The starting design is an antibody Fv that sits against a mobile element protein from Candidatus Enterovibrio escacola, with both variable domains touching the target. The target sequence may represent just one domain of that protein.

Target: MTNILNWPDYNVSQVHESEYDYQVYAELKCPPSFCIHCYTSDLVGFGKRTEILMDIPMHGKRVGIHLNRKRFKCQSCNKTFYELVSRKDEKRRMTKRLIEYIERES

Starting design: VH: QVQLVETGGGLVQPGGSLRLSCEASEISFSDYPMTWVRQAPGKGLEWVSLINFLLKSELSDSLKGRFTVSRDNSKNTMNLEMNSLRAGDTAVYYCARLPPGEELKIDVWGQGTTVTVSS VL: AIQLTQSPSSLSASVGDRVTITCQATHDTGLGANWYQQKPGKAPKLLIYDSSTLHTGVPSRFSGSGFGTTFTFTISSLQPEDIATYFCHQIYSPEQIFGPGTKVEIK

Every structure and binding outcome here is a computed prediction, with no affinity measurement behind it. Binder residues carry H: or L: for the heavy or light chain and are numbered sequentially along each, while target residues have no prefix.

The target's Y39 lies among H:P33, H:L50, H:L98 and L:I91. CDR-H2 meets C38 and S76, and CDR-H3 rests H:L104 against F34 and I36 while H:G101 hydrogen bonds to I36, backbone to backbone. CDR-L1 reaches D9 and the stretch from L84 to R87, and the framework residue L:F67 leans on a patch that includes S86 and K96. Each mutant below is built on the current lead and compared with it.

With L:D28T, predicted binding is improved. The CDR-L1 aspartate forms a salt bridge with R87, but it also lies against the acidic D9. Threonine keeps touching D9 while giving up the salt bridge and a backbone hydrogen bond to D9. Relief from like-charge repulsion plausibly outweighs those losses. This mutant becomes the current lead.

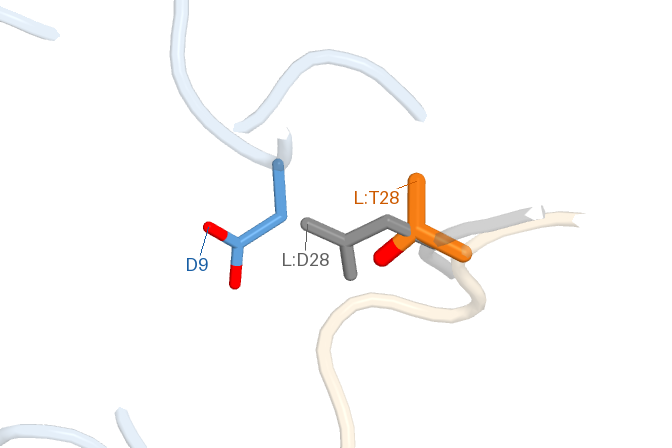
L:D28T beside D9, with the old side chain in gray (overlaid on the new pose), the new one in orange and the target in blue. Throughout, dashed lines are the polar contacts of just the one model drawn; only those that persist from model to model count as bonds in the text.

H:F53Q/L:G30Y/L:S52T/L:Y92E improves predicted binding too. Where glycine only grazes the target, L:Y30 lays a ring against D9, L28 and C30, although L:T28 loses its D9 contact. H:Q53 stays against C38 and adds a hydrogen bond to the H37 backbone, L:T52 hydrogen bonds to K96, and L:E92 makes no lasting contact. Both the added surface and the new bonds could help, so the credit cannot be assigned. All four substitutions are carried forward.

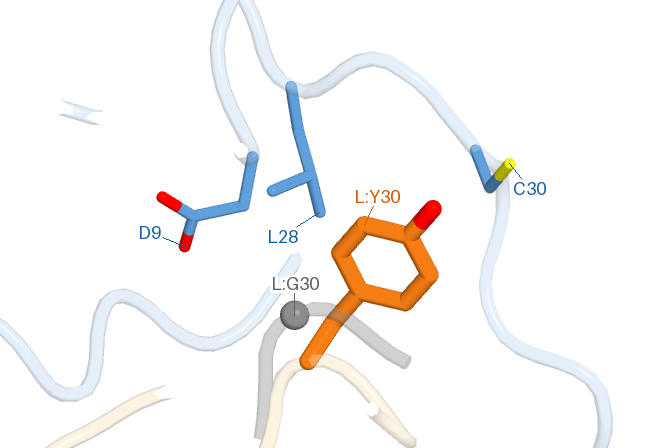
L:G30Y with the target's D9, L28 and C30.

H:L104T/L:S51A sharply reduces predicted binding. The CDR-H3 leucine spans the hydrophobic F34, I36 and L84, whereas the shorter, more polar threonine reaches only I36. In CDR-L2, alanine loses the serine's faint contact with S86 and K96. Uncovering the hydrophobic patch seems the likelier cause, though the two changes are not separated.

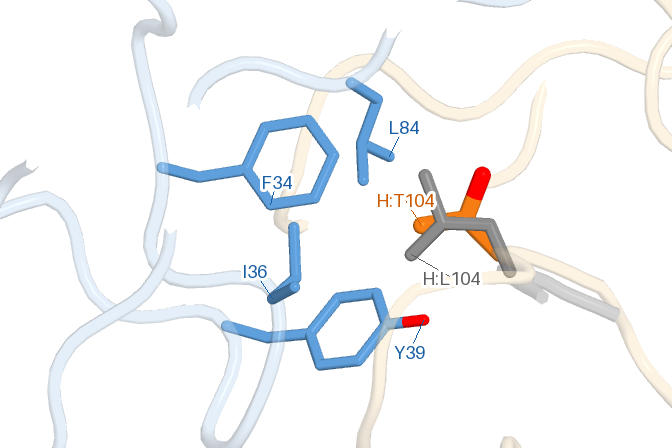
H:L104T with F34, I36, Y39 and L84.

For H:L54M/H:E103D/L:D50L/L:S93E, predicted binding is reduced. L:D50 hydrogen bonds to S86 and forms a salt bridge with K96, neither of which a leucine side chain can do. L:E93 touches S33 but abandons the serine's contacts with F34 and Y39, including a hydrogen bond to the Y39 backbone. H:M54 trades S76 for C38 while keeping C77, and H:D103 stays clear of the target. The lost polar interactions are a reasonable explanation.

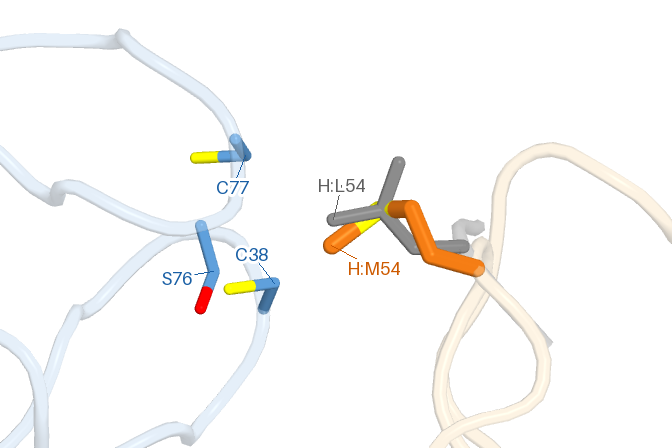
H:L54M with C38, S76 and C77.

L:P94S leaves predicted binding essentially unchanged. This CDR-L3 proline has no stable contact, and serine adds a hydrogen bond to the Y39 backbone. Its neighbor L:S93 stops nestling against Y39, however, which may cancel the gain. The current lead stays as it is.

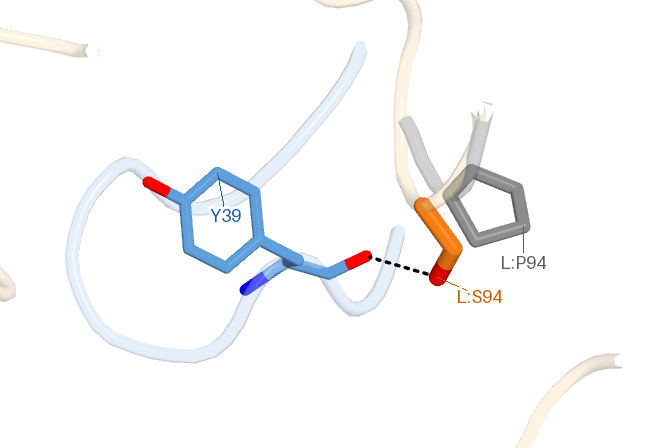
L:P94S beside Y39.

H:L54N/H:L98I/H:L104P/L:I91V greatly reduces predicted binding. H:P104 touches F34 and Y39 but lets go of I36 and L84, and the shorter L:V91 no longer holds F34 or Y39. H:I98 remains against Y39, and H:N54 finds a hydrogen bond to the S76 backbone. The whole binder shifts, suggesting that these hydrophobic side chains together help set its position.

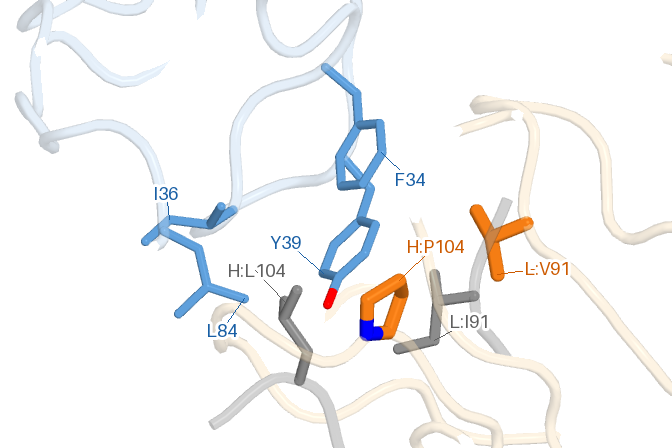
H:L104P and L:I91V with F34, I36, Y39 and L84.

With L:H55E, predicted binding is about the same. Neither histidine nor glutamate makes a lasting target contact from this CDR-L2 position. L:D50 sits less snugly against S86, with little apparent consequence, and the substitution is not kept.

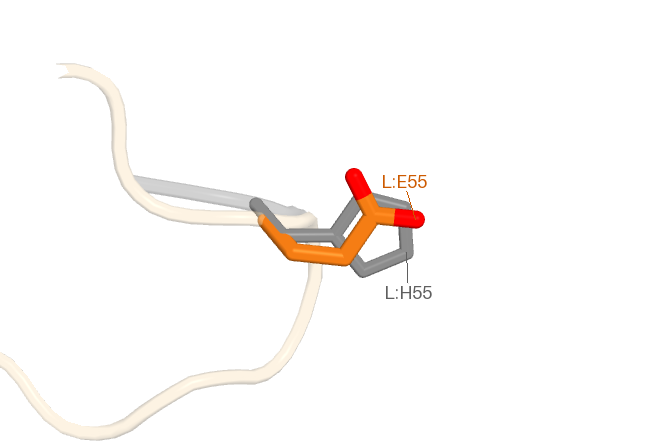
L:H55E, with no target residue close enough to be drawn.

H:E102L/H:L104W reduces predicted binding by a wide margin. H:L102 extends its position's contacts from L84 to F34 and I36, while the tryptophan sits against F34 and Y39, away from I36 and L84. The light chain loses contacts with L28 and L84, along with the hydrogen bond from L:D50 to S86. A bulkier CDR-H3 may disturb the seating of the light chain, even though it brings hydrophobic groups to a hydrophobic patch.

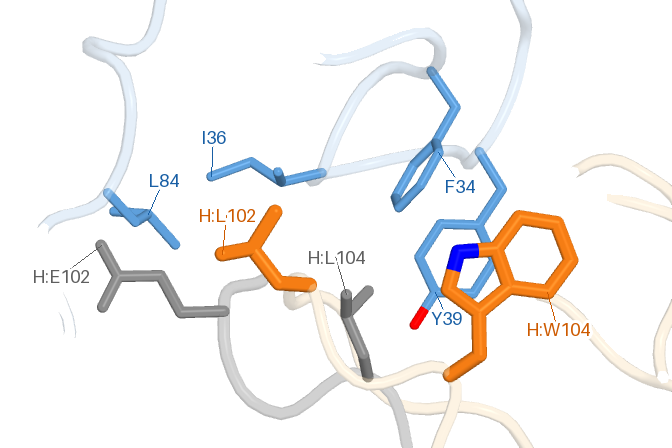
H:E102L and H:L104W with F34, I36, Y39 and L84, the old binder overlaid on the new pose.

H:E103D on its own leaves predicted binding effectively unchanged. The glutamate has no regular partner, and the aspartate comes near the like-charged E90 at no clear cost. It is not adopted, but the result suggests that the earlier mutant containing it suffered from its other substitutions.

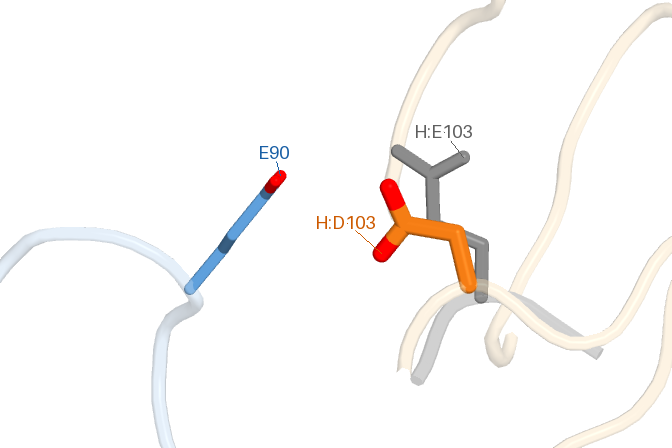
H:E103D and the target's E90.

H:L50K reduces predicted binding. The CDR-H2 leucine gives Y39 a nonpolar surface to rest on. Lysine replaces that with a hydrogen bond to the Y39 backbone, and L:S93 also loses its close fit against that residue. The new bond apparently does not repay the lost enclosure of the tyrosine.

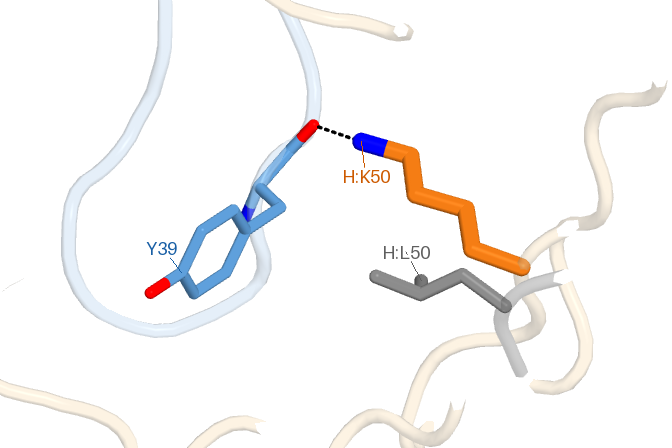
H:L50K beside Y39.

For H:L104W/L:D50W, predicted binding is strongly reduced. H:W104 keeps F34 and I36 but loses L84. L:W50 lies along L84, V85 and S86, at the expense of the aspartate's hydrogen bonds and its salt bridge with K96. H:L50 also parts from Y39, and L:Y30 moves off D9. Either large ring could be responsible, since each removes an existing interaction.

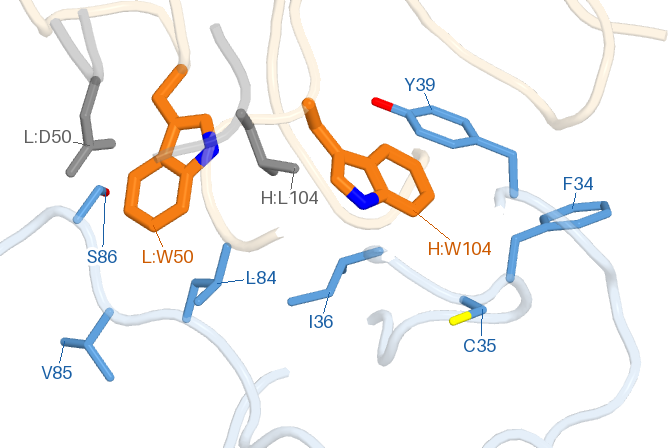
H:L104W and L:D50W with target residues including F34, I36, L84, V85 and S86.

H:L104G/L:T53D brings another large reduction in predicted binding. Glycine has no side chain to cover F34, I36 and L84, and merely brushes Y39. L:D53 loses the threonine's slight contact with E90, an unfavorable neighbor for an acid. The binder shifts, and H:N52 loses its hydrogen bond to the C38 backbone. An uncovered patch and a more flexible CDR-H3 are plausible contributors.

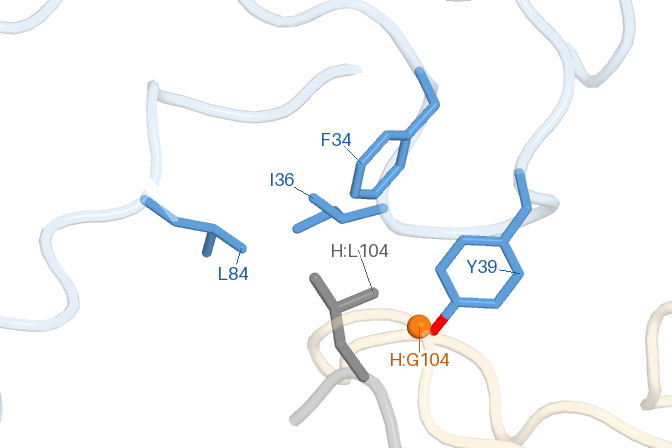
H:L104G with F34, I36, Y39 and L84.

With L:I91P/L:P94S, predicted binding is improved. L:P91 keeps the isoleucine's contacts with F34 and Y39, and L:S94 hydrogen bonds to the Y39 backbone. H:L104 now reaches Y39 as well and L:T28 meets P8 and D9, while some light-chain contacts, including those with C30 and L84, drop away. Because L:P94S alone is neutral, the gain seems to need L:I91P, by itself or by reshaping CDR-L3 together with the serine. Both join the current lead.

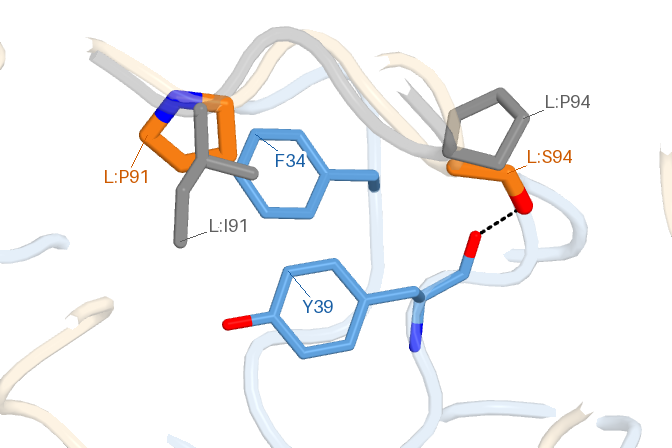
L:I91P and L:P94S with F34 and Y39.

L:T28D, which restores the starting residue, sharply reduces predicted binding. Threonine rests against P8 and D9, whereas aspartate puts a negative charge close to D9 without recovering the original salt bridge to R87. Farther away, L:P91 loses touch with Y39. Substitutions in both directions now support the inference that an acid is unwelcome here.

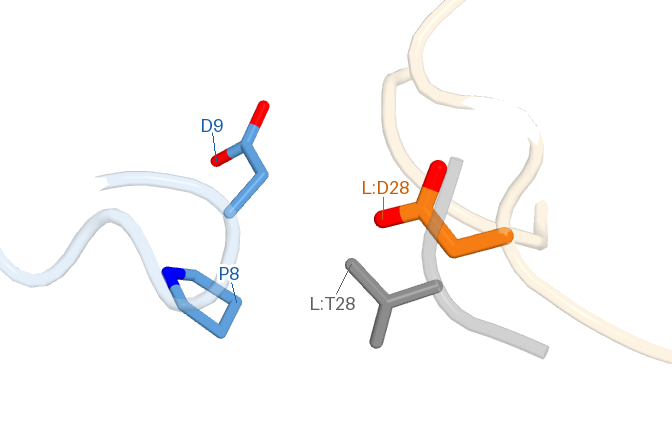
L:T28D with P8 and D9.

For H:L50P/H:L98D/L:P91W/L:S93R, predicted binding is much reduced. H:P50, H:D98 and L:W91 all still touch Y39, and the aspartate even hydrogen bonds to it, but burying a charge in this nonpolar setting is probably costly. L:R93 loses the serine's bond to the Y39 backbone, and the backbone bond of H:G101 moves from I36 to H37. No single substitution can be blamed.

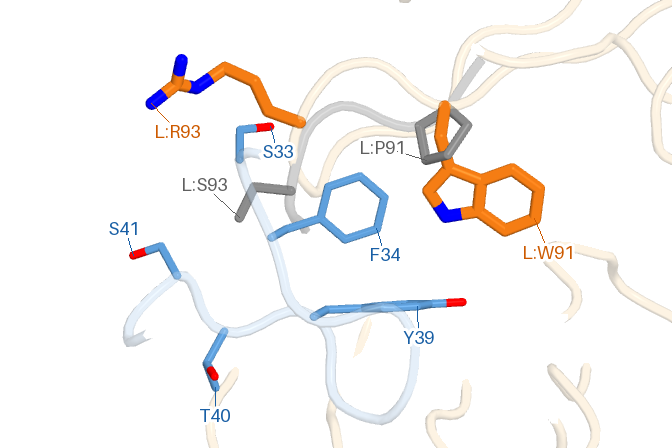
L:P91W and L:S93R with S33, F34, Y39, T40 and S41.

L:P91Y reduces predicted binding. Tyrosine touches F34 and Y39 just as proline does, so the local contacts do not explain the result. Elsewhere, H:L104 loses Y39 and L:T28 loses P8 and D9, hinting that the larger ring, or the loss of proline's rigidity, alters how the loops sit.

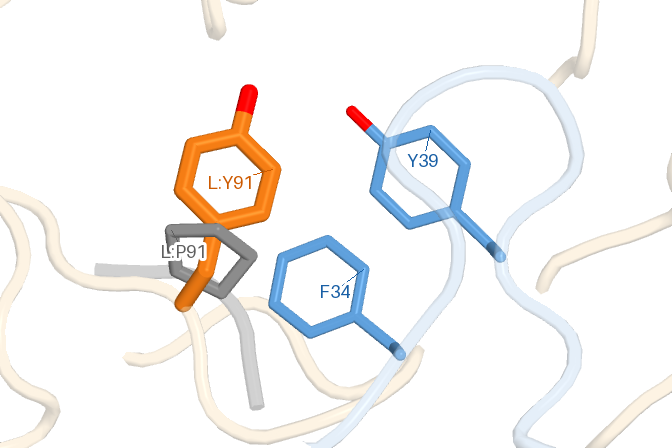
L:P91Y with F34 and Y39.

The best design overall is the lead established by L:I91P/L:P94S. Relative to the start it carries H:F53Q/L:D28T/L:G30Y/L:S52T/L:I91P/L:Y92E/L:P94S. Its predicted binding is greatly improved, and its interface is modelled with confidence.

Final design: VH: QVQLVETGGGLVQPGGSLRLSCEASEISFSDYPMTWVRQAPGKGLEWVSLINQLLKSELSDSLKGRFTVSRDNSKNTMNLEMNSLRAGDTAVYYCARLPPGEELKIDVWGQGTTVTVSS VL: AIQLTQSPSSLSASVGDRVTITCQATHTTYLGANWYQQKPGKAPKLLIYDSTTLHTGVPSRFSGSGFGTTFTFTISSLQPEDIATYFCHQPESSEQIFGPGTKVEIK

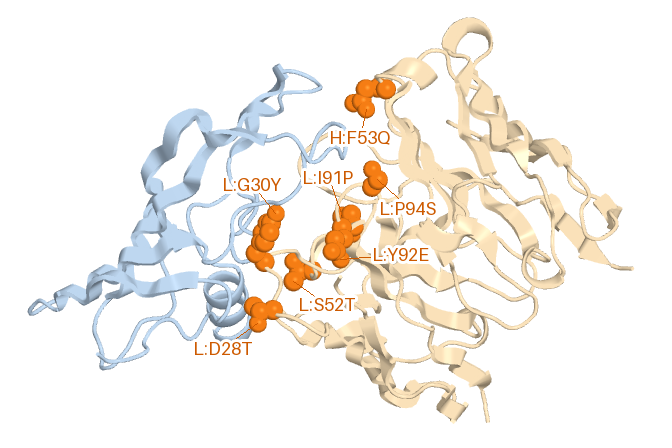
The whole final complex, with the target in pale blue, the binder in pale orange and the side chains that differ from the start as orange spheres.

Against this target, the predictions favor a close hydrophobic fit around F34, I36, Y39 and L84. H:L104 spans that patch, and every mutant replacing it, whether with threonine, proline, tryptophan or glycine, fares far worse, although each carries other substitutions too. Y39 is best served by the nonpolar H:P33, H:L50 and H:L98, together with the compact L:P91, which is preferred to an aromatic residue.

Around that core, the favored design uses polar side chains with specific partners. H:N52 and H:Q53 hydrogen bond to the backbone of C38 and H37, L:S93 and L:S94 do the same at Y39, and L:D50 and L:T52 engage K96, with the aspartate also holding S86. Near D9, the predictions favor the neutral L:T28 and, as part of a group of substitutions, the aromatic L:Y30.

The predictions argue against an acid beside D9, charged replacements for the leucines around Y39, and extra bulk in the core. Mutants that give up the L:D50 salt bridge also fare poorly, while the single changes at H:E103 and L:H55, which lack stable contacts, make little difference. An added hydrogen bond is not enough to improve predicted binding here, and it appears most useful when the hydrophobic fit is preserved.